User: The target is a Nudix hydrolase domain-containing protein from Actinomycetes.

Target sequence: MEYQLPISVKLVVDYHGRVPLLRNERDEWELPGGKLEPGETPEEGVCREVAEELGLTVASVDIIDSWVYEITPVRHVFVVSYGARYRDAEDLVYSAEHKELGVFGYDEVAALPMPEPYKRTIDRWRRRLG

Starting binder: MKIEEVIKVLKMEEVGVDEDTGKPIWRLKIEASPEDINEVLKNSDGNASIVLDGDSLYIYVRR

Folding the sequences together gives this model.
């Protein structure tokens, strides 16, 4: 039996040593990103979502991880996470985007109400940056 | 790297022919590293999909 999963692309942005996250309707923090659209490369998709959600222009991303996320027992999505190091002077602009913005130190992430795979991928990005 | 090189390097399995284009379809089982999965995704011009087939997860490439 074949079942095609939608792909969700997520970005860990190291924003001057901190991590921008978005609060969802369940009062949990999540990584910026969203569903990959037809015909879109992962970089195109994640850069589009981050520009919409954080007001940042990200030039390049590095692959971190991938996993299956169960939304419901009958709905799954394949998550691919990427990392970026943002060094430019642009301020975060959380305009009329549909999510709350929080900017956290890496040491704060473990205590956040957030799914464990997101915490894991943030920690992996931190370790890669040194 | 061109997708043809990625298919060869990763030894992706040829599994059929796309009826719309007449070109081969390849797949790679997703127990591979995220890096390998990403190489397929970024080089497929949006023509890759993630498919659960039985107990295994695959990334398919169509031309």
């Amino acid at each position: 039996m074949e079942y095609q999963l939608p792909i969700s692309v997520k970005l860990v942005v190291d924003y001057h040593g901190r991590v921008p996250l978005l609060r969802n309707e369940r009062d949990e923090w999540e990584l910026p990103g969203g569903k990959l659209e037809p015909g879109e490369t992962p970089e195109e998709g994640v850069c589009r979502e981050v520009a919409e959600e954080l007001g940042l222009t990200v030039a390049s991303v590095d692959i971190i991880d991938s996993w299956v996320y169960e939304i419901t027992p009958v709905r799954h999505v394949f998550v691919v996470s990427y990392g970026a190091r943002y060094r430019d002077a642009e301020d975060l602009v959380y305009s009329a985007e549909h999510k709350e913005l929080g900017v956290f130190g890496y040491d704060e992430v473990a205590a956040l109400p957030m799914p464990e795979p997101y915490k894991r991928t943030i920690d992996r990005w931190r370790r890669r940056l040194g | 790297m061109k997708i043809e090189e990625v298919i060869k390097v990763l030894k992706m399995e040829e599994v059929g022919v796309d009826e719309d284009t007449g070109k081969p379809i390849w797949r790679l089982k997703i127990e591979a590293s995220p890096e390998d999965i990403n190489e397929v995704l970024k080089n497929s011009d949006g023509n890759a999909s993630i498919v659960l087939d039985g107990d295994s997860l695959y990334i398919y490439v169509r031309r």

Model: All structures and binding effects here are computed predictions, with no experimental test behind them.

User: What happens with P34R, D45N and L57D in the binder? P34 rests against target I63 and D65, D45 grazes G39, and L57 contacts L5 and F78.

Model: Predicted affinity falls sharply, and no reliable complex emerges. Putting charges at two nonpolar contact sites may be responsible, though the substitutions cannot be separated.

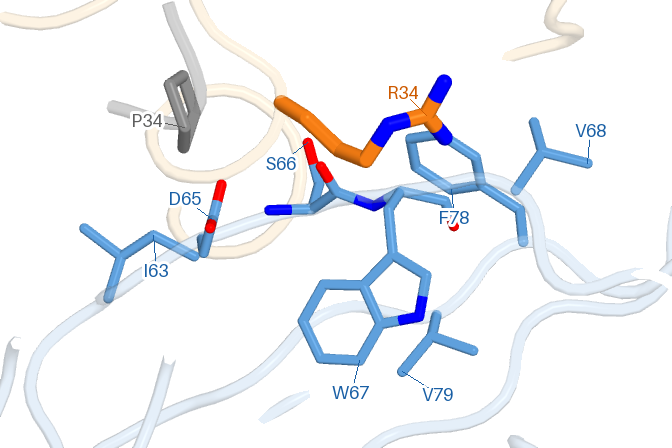
P34R overlaid on the parent's pose near target I63 and D65, with old side chains gray, new ones orange and target residues blue. Here and below, any dashes link polar atoms that lie close in one sampled model; the description keeps to bonds found in a majority of the models.

User: What about K2T, I50V and V51R? Binder K2 has no lasting contact, I50 meets target L5, I7 and F78, and V51 touches E2 and Q4.

Model: Predicted binding is essentially unchanged, so the parent stays. R51 forms a salt bridge with target E2. V50 keeps its backbone hydrogen bond to L5 but stops packing against it, and binder L57 loses F78. Gains and losses may cancel.

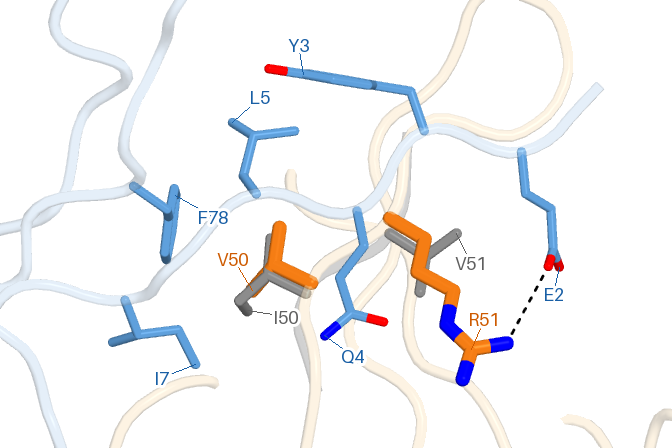
I50V and V51R beside target E2, Q4, L5, I7 and F78.

User: And D45N with L57F? D45 skims target G39, while L57 sits against L5 and F78.

Model: The pair is predicted to boost binding greatly and becomes the parent. F57 contacts target L5, V68 and H76, while N45 has no steady partner. The larger ring plausibly fills this mostly nonpolar patch better, although removing the charge at 45 could contribute.

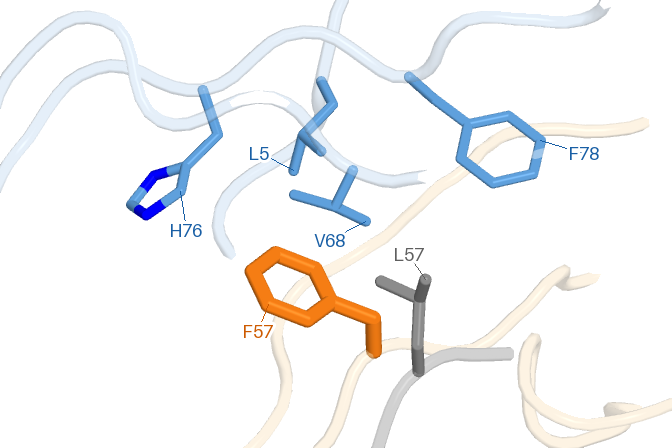
L57F among target L5, V68, H76 and F78.

User: How do S49E, I50V and L52K fare? S49 touches target Q4, I50 contacts L5, I7 and F78, and L52 lies against Y3, their backbones hydrogen-bonded.

Model: Predicted affinity rises, and all three carry forward. E49 and V50 keep the old contacts, while K52 holds Y3 and adds target H76. Lysine's reach may help, but its share is unknown.

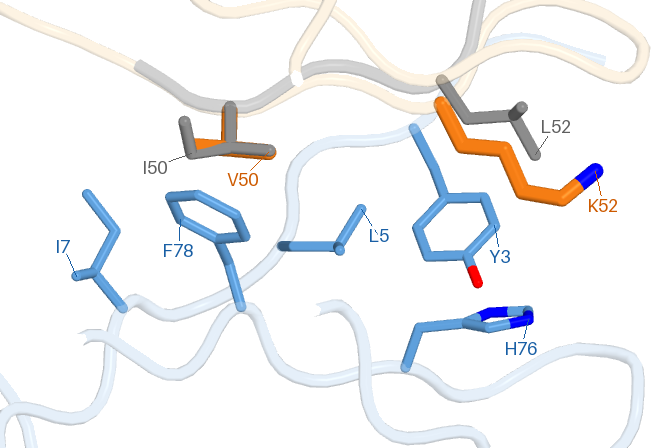
I50V and L52K with target Y3, L5, I7, H76 and F78.

User: What do K42N and E49D do? Binder K42 brushes target T41 and P42, and E49 leans on Q4.

Model: They are predicted to diminish binding severely, leaving no dependable bound arrangement. The parent's modest contacts at these positions do not explain so large a loss.

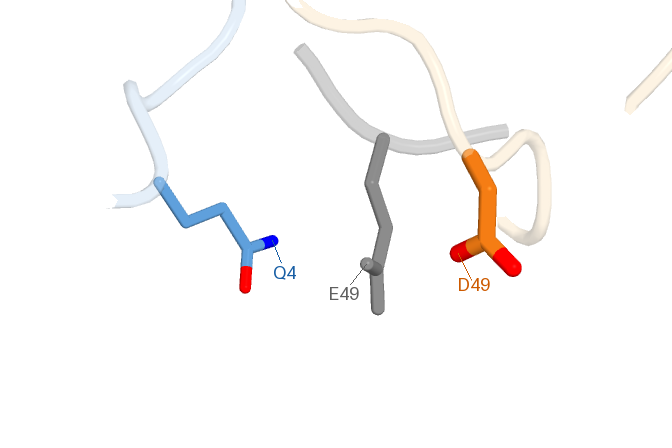
E49D superimposed on the parent's pose beside target Q4.

User: Suppose E49D comes with E35Q and N38Q? E49 touches target Q4, E35 grazes I63, and N38 contacts I63 and Y82, hydrogen-bonding to the tyrosine.

Model: This design is predicted to bind more weakly. Q35 and Q38 preserve those contacts, D49 hydrogen-bonds to target Q4, and binder K42 gains a salt bridge with E43. The decline has no evident cause, a reminder that extra polar bonds guarantee nothing.

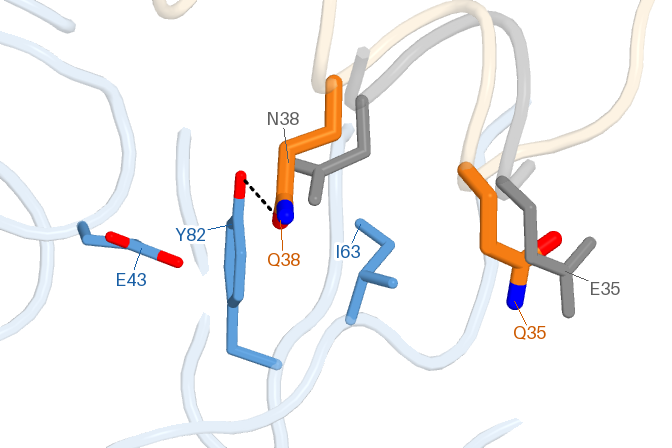
N38Q and E35Q near target E43, I63 and Y82.

User: What about G46L, E49D and D53E? G46 lies lightly against target G39 and E40, E49 meets Q4, and D53 skims M1 and E2.

Model: Predicted affinity falls steeply, and the binder's placement becomes uncertain. Glycine may permit a loop shape that leucine cannot adopt, though either other substitution could matter.

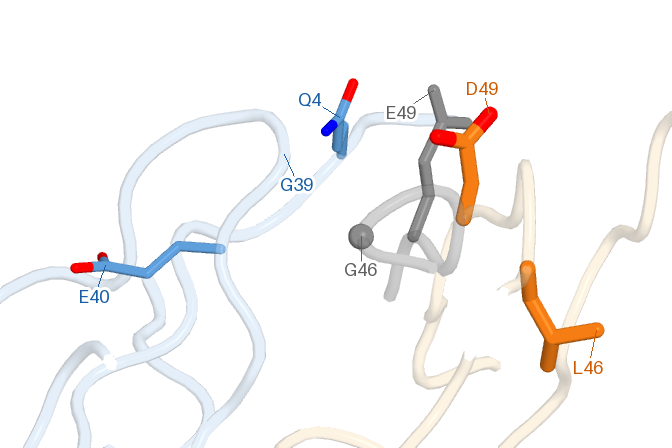
G46L and E49D laid onto the parent's pose by target Q4, G39 and E40.

User: And L41Y with E49Q? Binder L41 contacts target P42, and E49 contacts Q4.

Model: The design is predicted to bind far more weakly. Y41 also reaches target I7 and F78, and Q49 hydrogen-bonds to Q4, but binder P34 loses I63. The bulky ring may nudge the helix out of place.

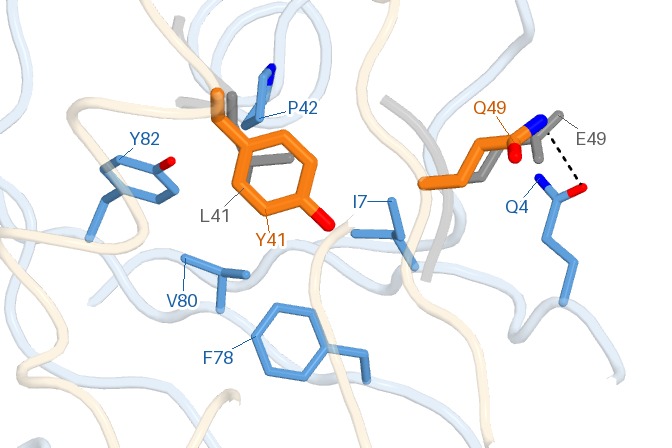
L41Y and E49Q with target Q4, I7, P42 and F78.

User: How about V50G and D53R? V50 nestles against target L5, I7 and F78, while D53 hardly reaches M1 and E2.

Model: Predicted affinity falls a long way. G50 retains only the backbone bond to target L5, R53 stays peripheral, and binder I30 loses V68 and F78 as other contacts shift. Glycine probably leaves a hydrophobic cavity and loosens the strand.

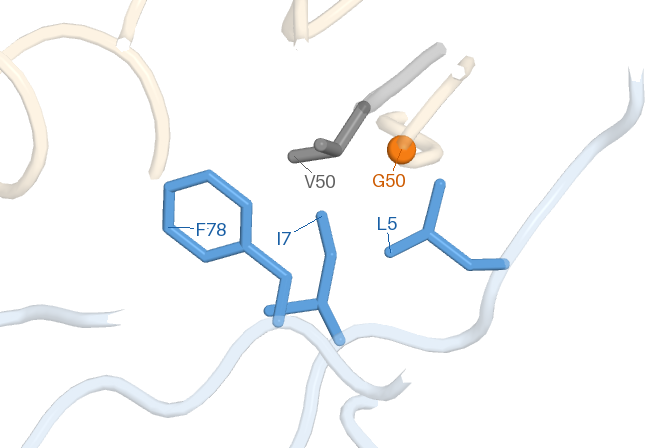
V50G facing target L5, I7 and F78.

User: What follows from P34A, L41T and F57K? P34 touches target I63 and D65, L41 touches P42, and F57 covers L5, V68 and H76.

Model: Together they are predicted to diminish binding drastically, with no trustworthy complex. Two nonpolar side chains shrink and a third gives way to a charge, which likely weakens several anchors at once.

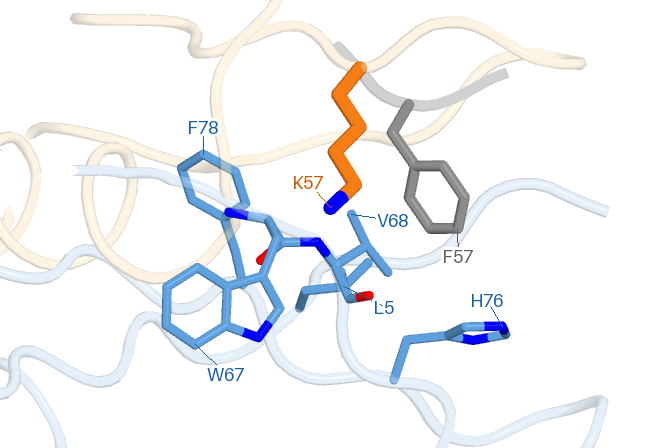
F57K placed on the parent's pose near target L5, V68 and H76.

User: And I37V with K52H? I37 rests on target F78, and K52 contacts Y3 and H76.

Model: Predicted affinity falls. V37 still touches target F78 and H52 keeps its backbone bond to Y3, but H52 misses H76 and binder I30 loses V68. The shorter side chains may fit less snugly.

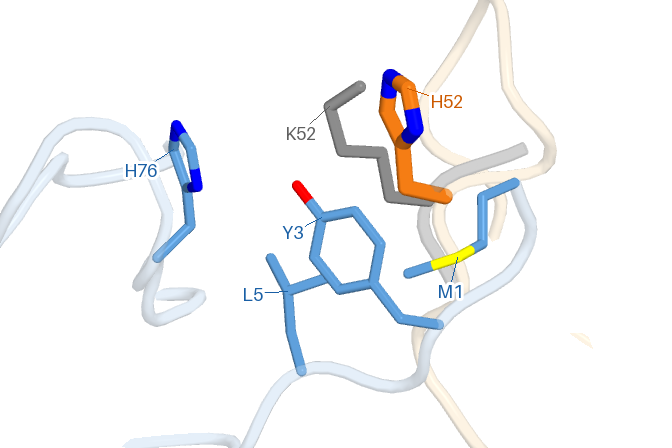
K52H beside target Y3 and H76.

User: What about N38Y and N45K? N38 contacts target I63 and hydrogen-bonds to Y82, while N45 brushes G39.

Model: This pair is predicted to bind much more weakly. Y38 trades the Y82 hydrogen bond for one with target E43, K45 makes backbone bonds with G39 and E40, and binder I30 loses V68. The new bonds may not compensate for fitting a bulky ring at 38.

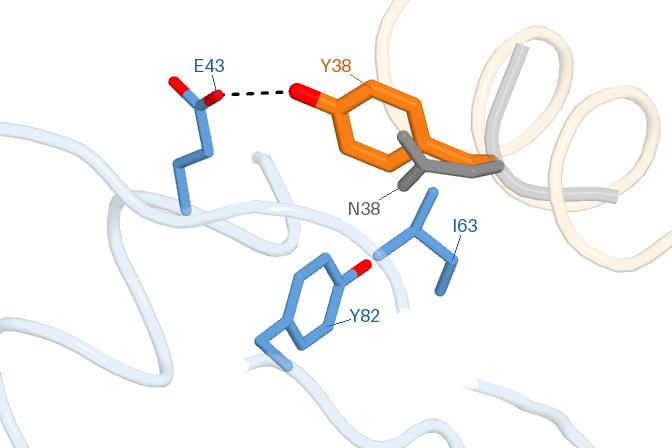
N38Y with target E43, I63 and Y82.

User: How do N38E and E49K compare? N38 sits against target I63 and Y82, and E49 against Q4.

Model: Predicted affinity falls heavily, and no convincing binding arrangement remains. A charge beside nonpolar target I63 could be costly, as could reversing the charge at binder position 49.

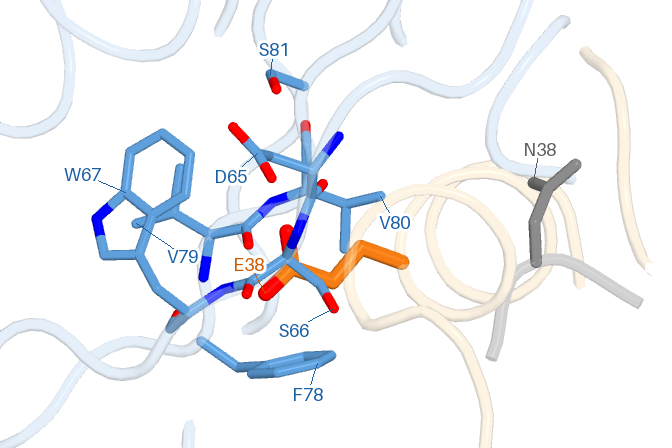
N38E overlaid on the parent's pose, with target D65, F78 and V80.

User: And V50K with K52R? V50 contacts target L5, I7 and F78, and K52 meets Y3 and H76.

Model: These are predicted to diminish binding greatly, and the complex cannot be modeled reliably. Burying lysine among three hydrophobic target residues is the likelier problem, since K52R preserves charge.

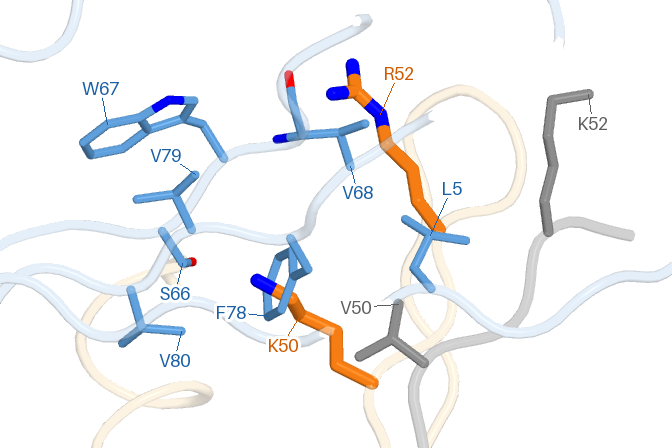
V50K and K52R superimposed on the parent's pose near target L5, V68 and F78.

User: What do N38I and E49R bring? N38 touches target I63 and hydrogen-bonds to Y82, while E49 touches Q4.

Model: Predicted affinity falls sharply. I38 contacts target I63 and V80 but gives up Y82, R49 stays on Q4, and binder I30 loses V68. The missing hydrogen bond may matter, although the charge reversal clouds that reading.

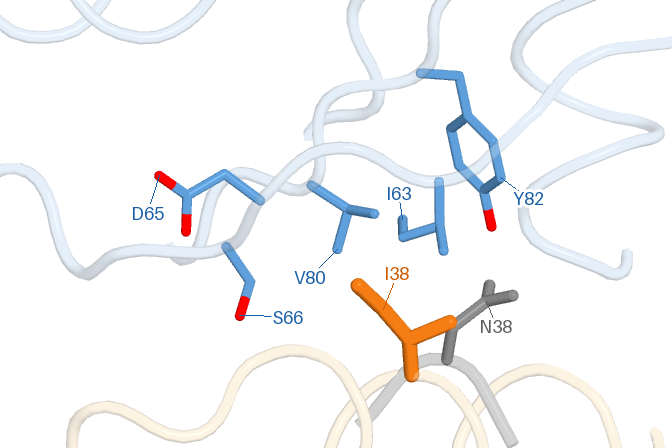
N38I near target I63, V80 and Y82.

User: How about E35D and F57M? E35 grazes target I63, and F57 lies against L5, V68 and H76.

Model: The design is predicted to bind far more weakly. Both new residues keep the same partners, yet binder I30, P34 and K52 lose target V68, I63 and H76, respectively. Flexible methionine may brace the interface less well than a ring, and aspartate may destabilize the helix.

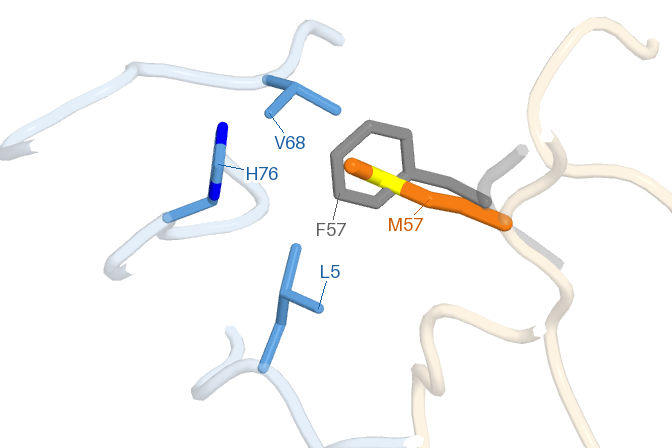
F57M against target L5, V68 and H76.

User: What about I30V and V51Y? I30 contacts target V68 and F78, and V51 contacts E2.

Model: They are predicted to boost binding, making this the parent. V30 keeps only F78, while Y51 spreads over target M1, Y3 and Q4 and hydrogen-bonds to Q4. Binder K52 leaves H76 but gains a backbone bond and salt bridge with E2. Tyrosine plausibly secures the target's N-terminal strand, though it is not tried alone.

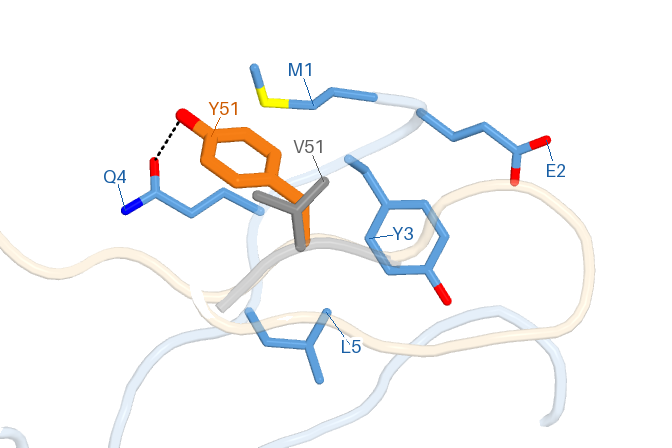
V51Y along target M1, E2, Y3 and Q4.

User: And N45T with K52R? N45 skims target G39, while K52 bonds to the E2 and Y3 backbones and forms a salt bridge with E2.

Model: Predicted affinity holds about level, so the parent is retained. R52 reproduces lysine's interactions, and T45 only brushes target G39, E40 and T41. Either long, positive side chain seems to suit position 52.

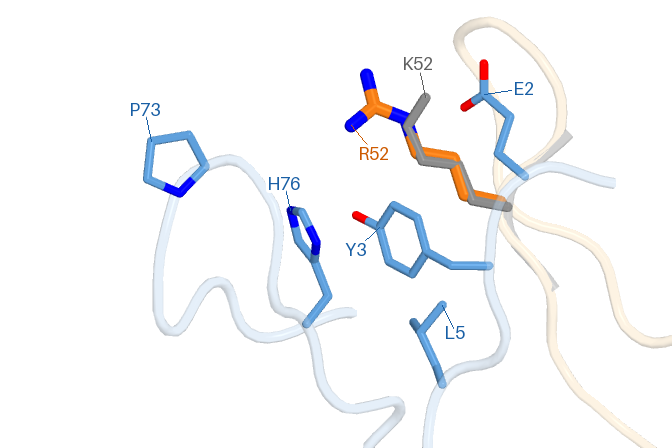
K52R beside target E2 and Y3.

User: What happens with E35D, A48K and E49D? E35 grazes target I63, A48 grazes I7, and E49 touches Q4.

Model: Predicted affinity falls steeply, with no credible placement for the binder. Lysine may fit poorly near target I7, but both aspartate substitutions also appear in other weakened designs, so the cause is unresolved.

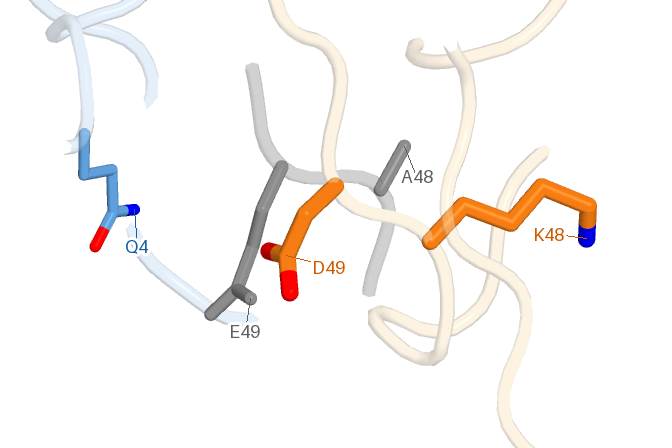
E49D and A48K laid onto the parent's pose near target Q4.

User: Which design is best overall, and what does this target want?

Model: The best combines I30V, D45N, S49E, I50V, V51Y, L52K and L57F, and is predicted to bind far more tightly than the start, with a confidently modeled interface.

Final binder: MKIEEVIKVLKMEEVGVDEDTGKPIWRLKVEASPEDINEVLKNSNGNAEVYKDGDSFYIYVRR

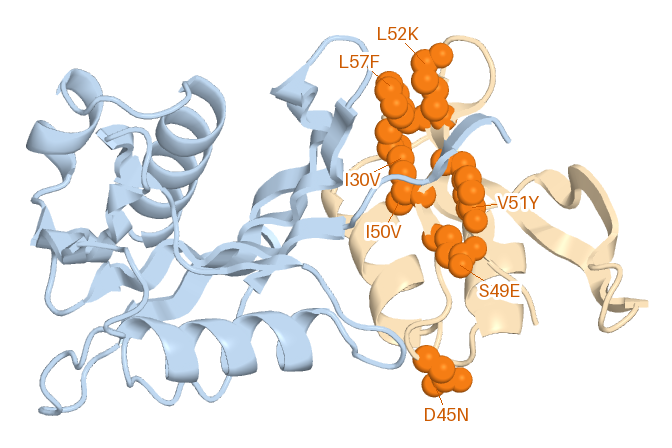
The final complex, with the target pale blue, the binder pale orange and side chains that differ from the start as orange spheres.

The predictions favor a binder strand paired with the target's N-terminal strand through backbone hydrogen bonds at 50 and 52. They favor valine or isoleucine at 50 against target L5, I7 and F78, tyrosine at 51 over M1, Y3 and Q4, and lysine or arginine at 52 beside E2. Phenylalanine at 57 suits target L5, V68 and H76.

Elsewhere, they favor nonpolar binder V30 and I37 on target F78, P34 on I63, L41 on P42 and V80, and the small amide of N38 hydrogen-bonded to Y82. Binder G46 and E49 seem worth keeping, although every replacement comes with other substitutions.

The predictions argue against charges at 50 or 57, glycine at 50, bulky rings at 38 or 41, and adding polar bonds at the expense of hydrophobic packing.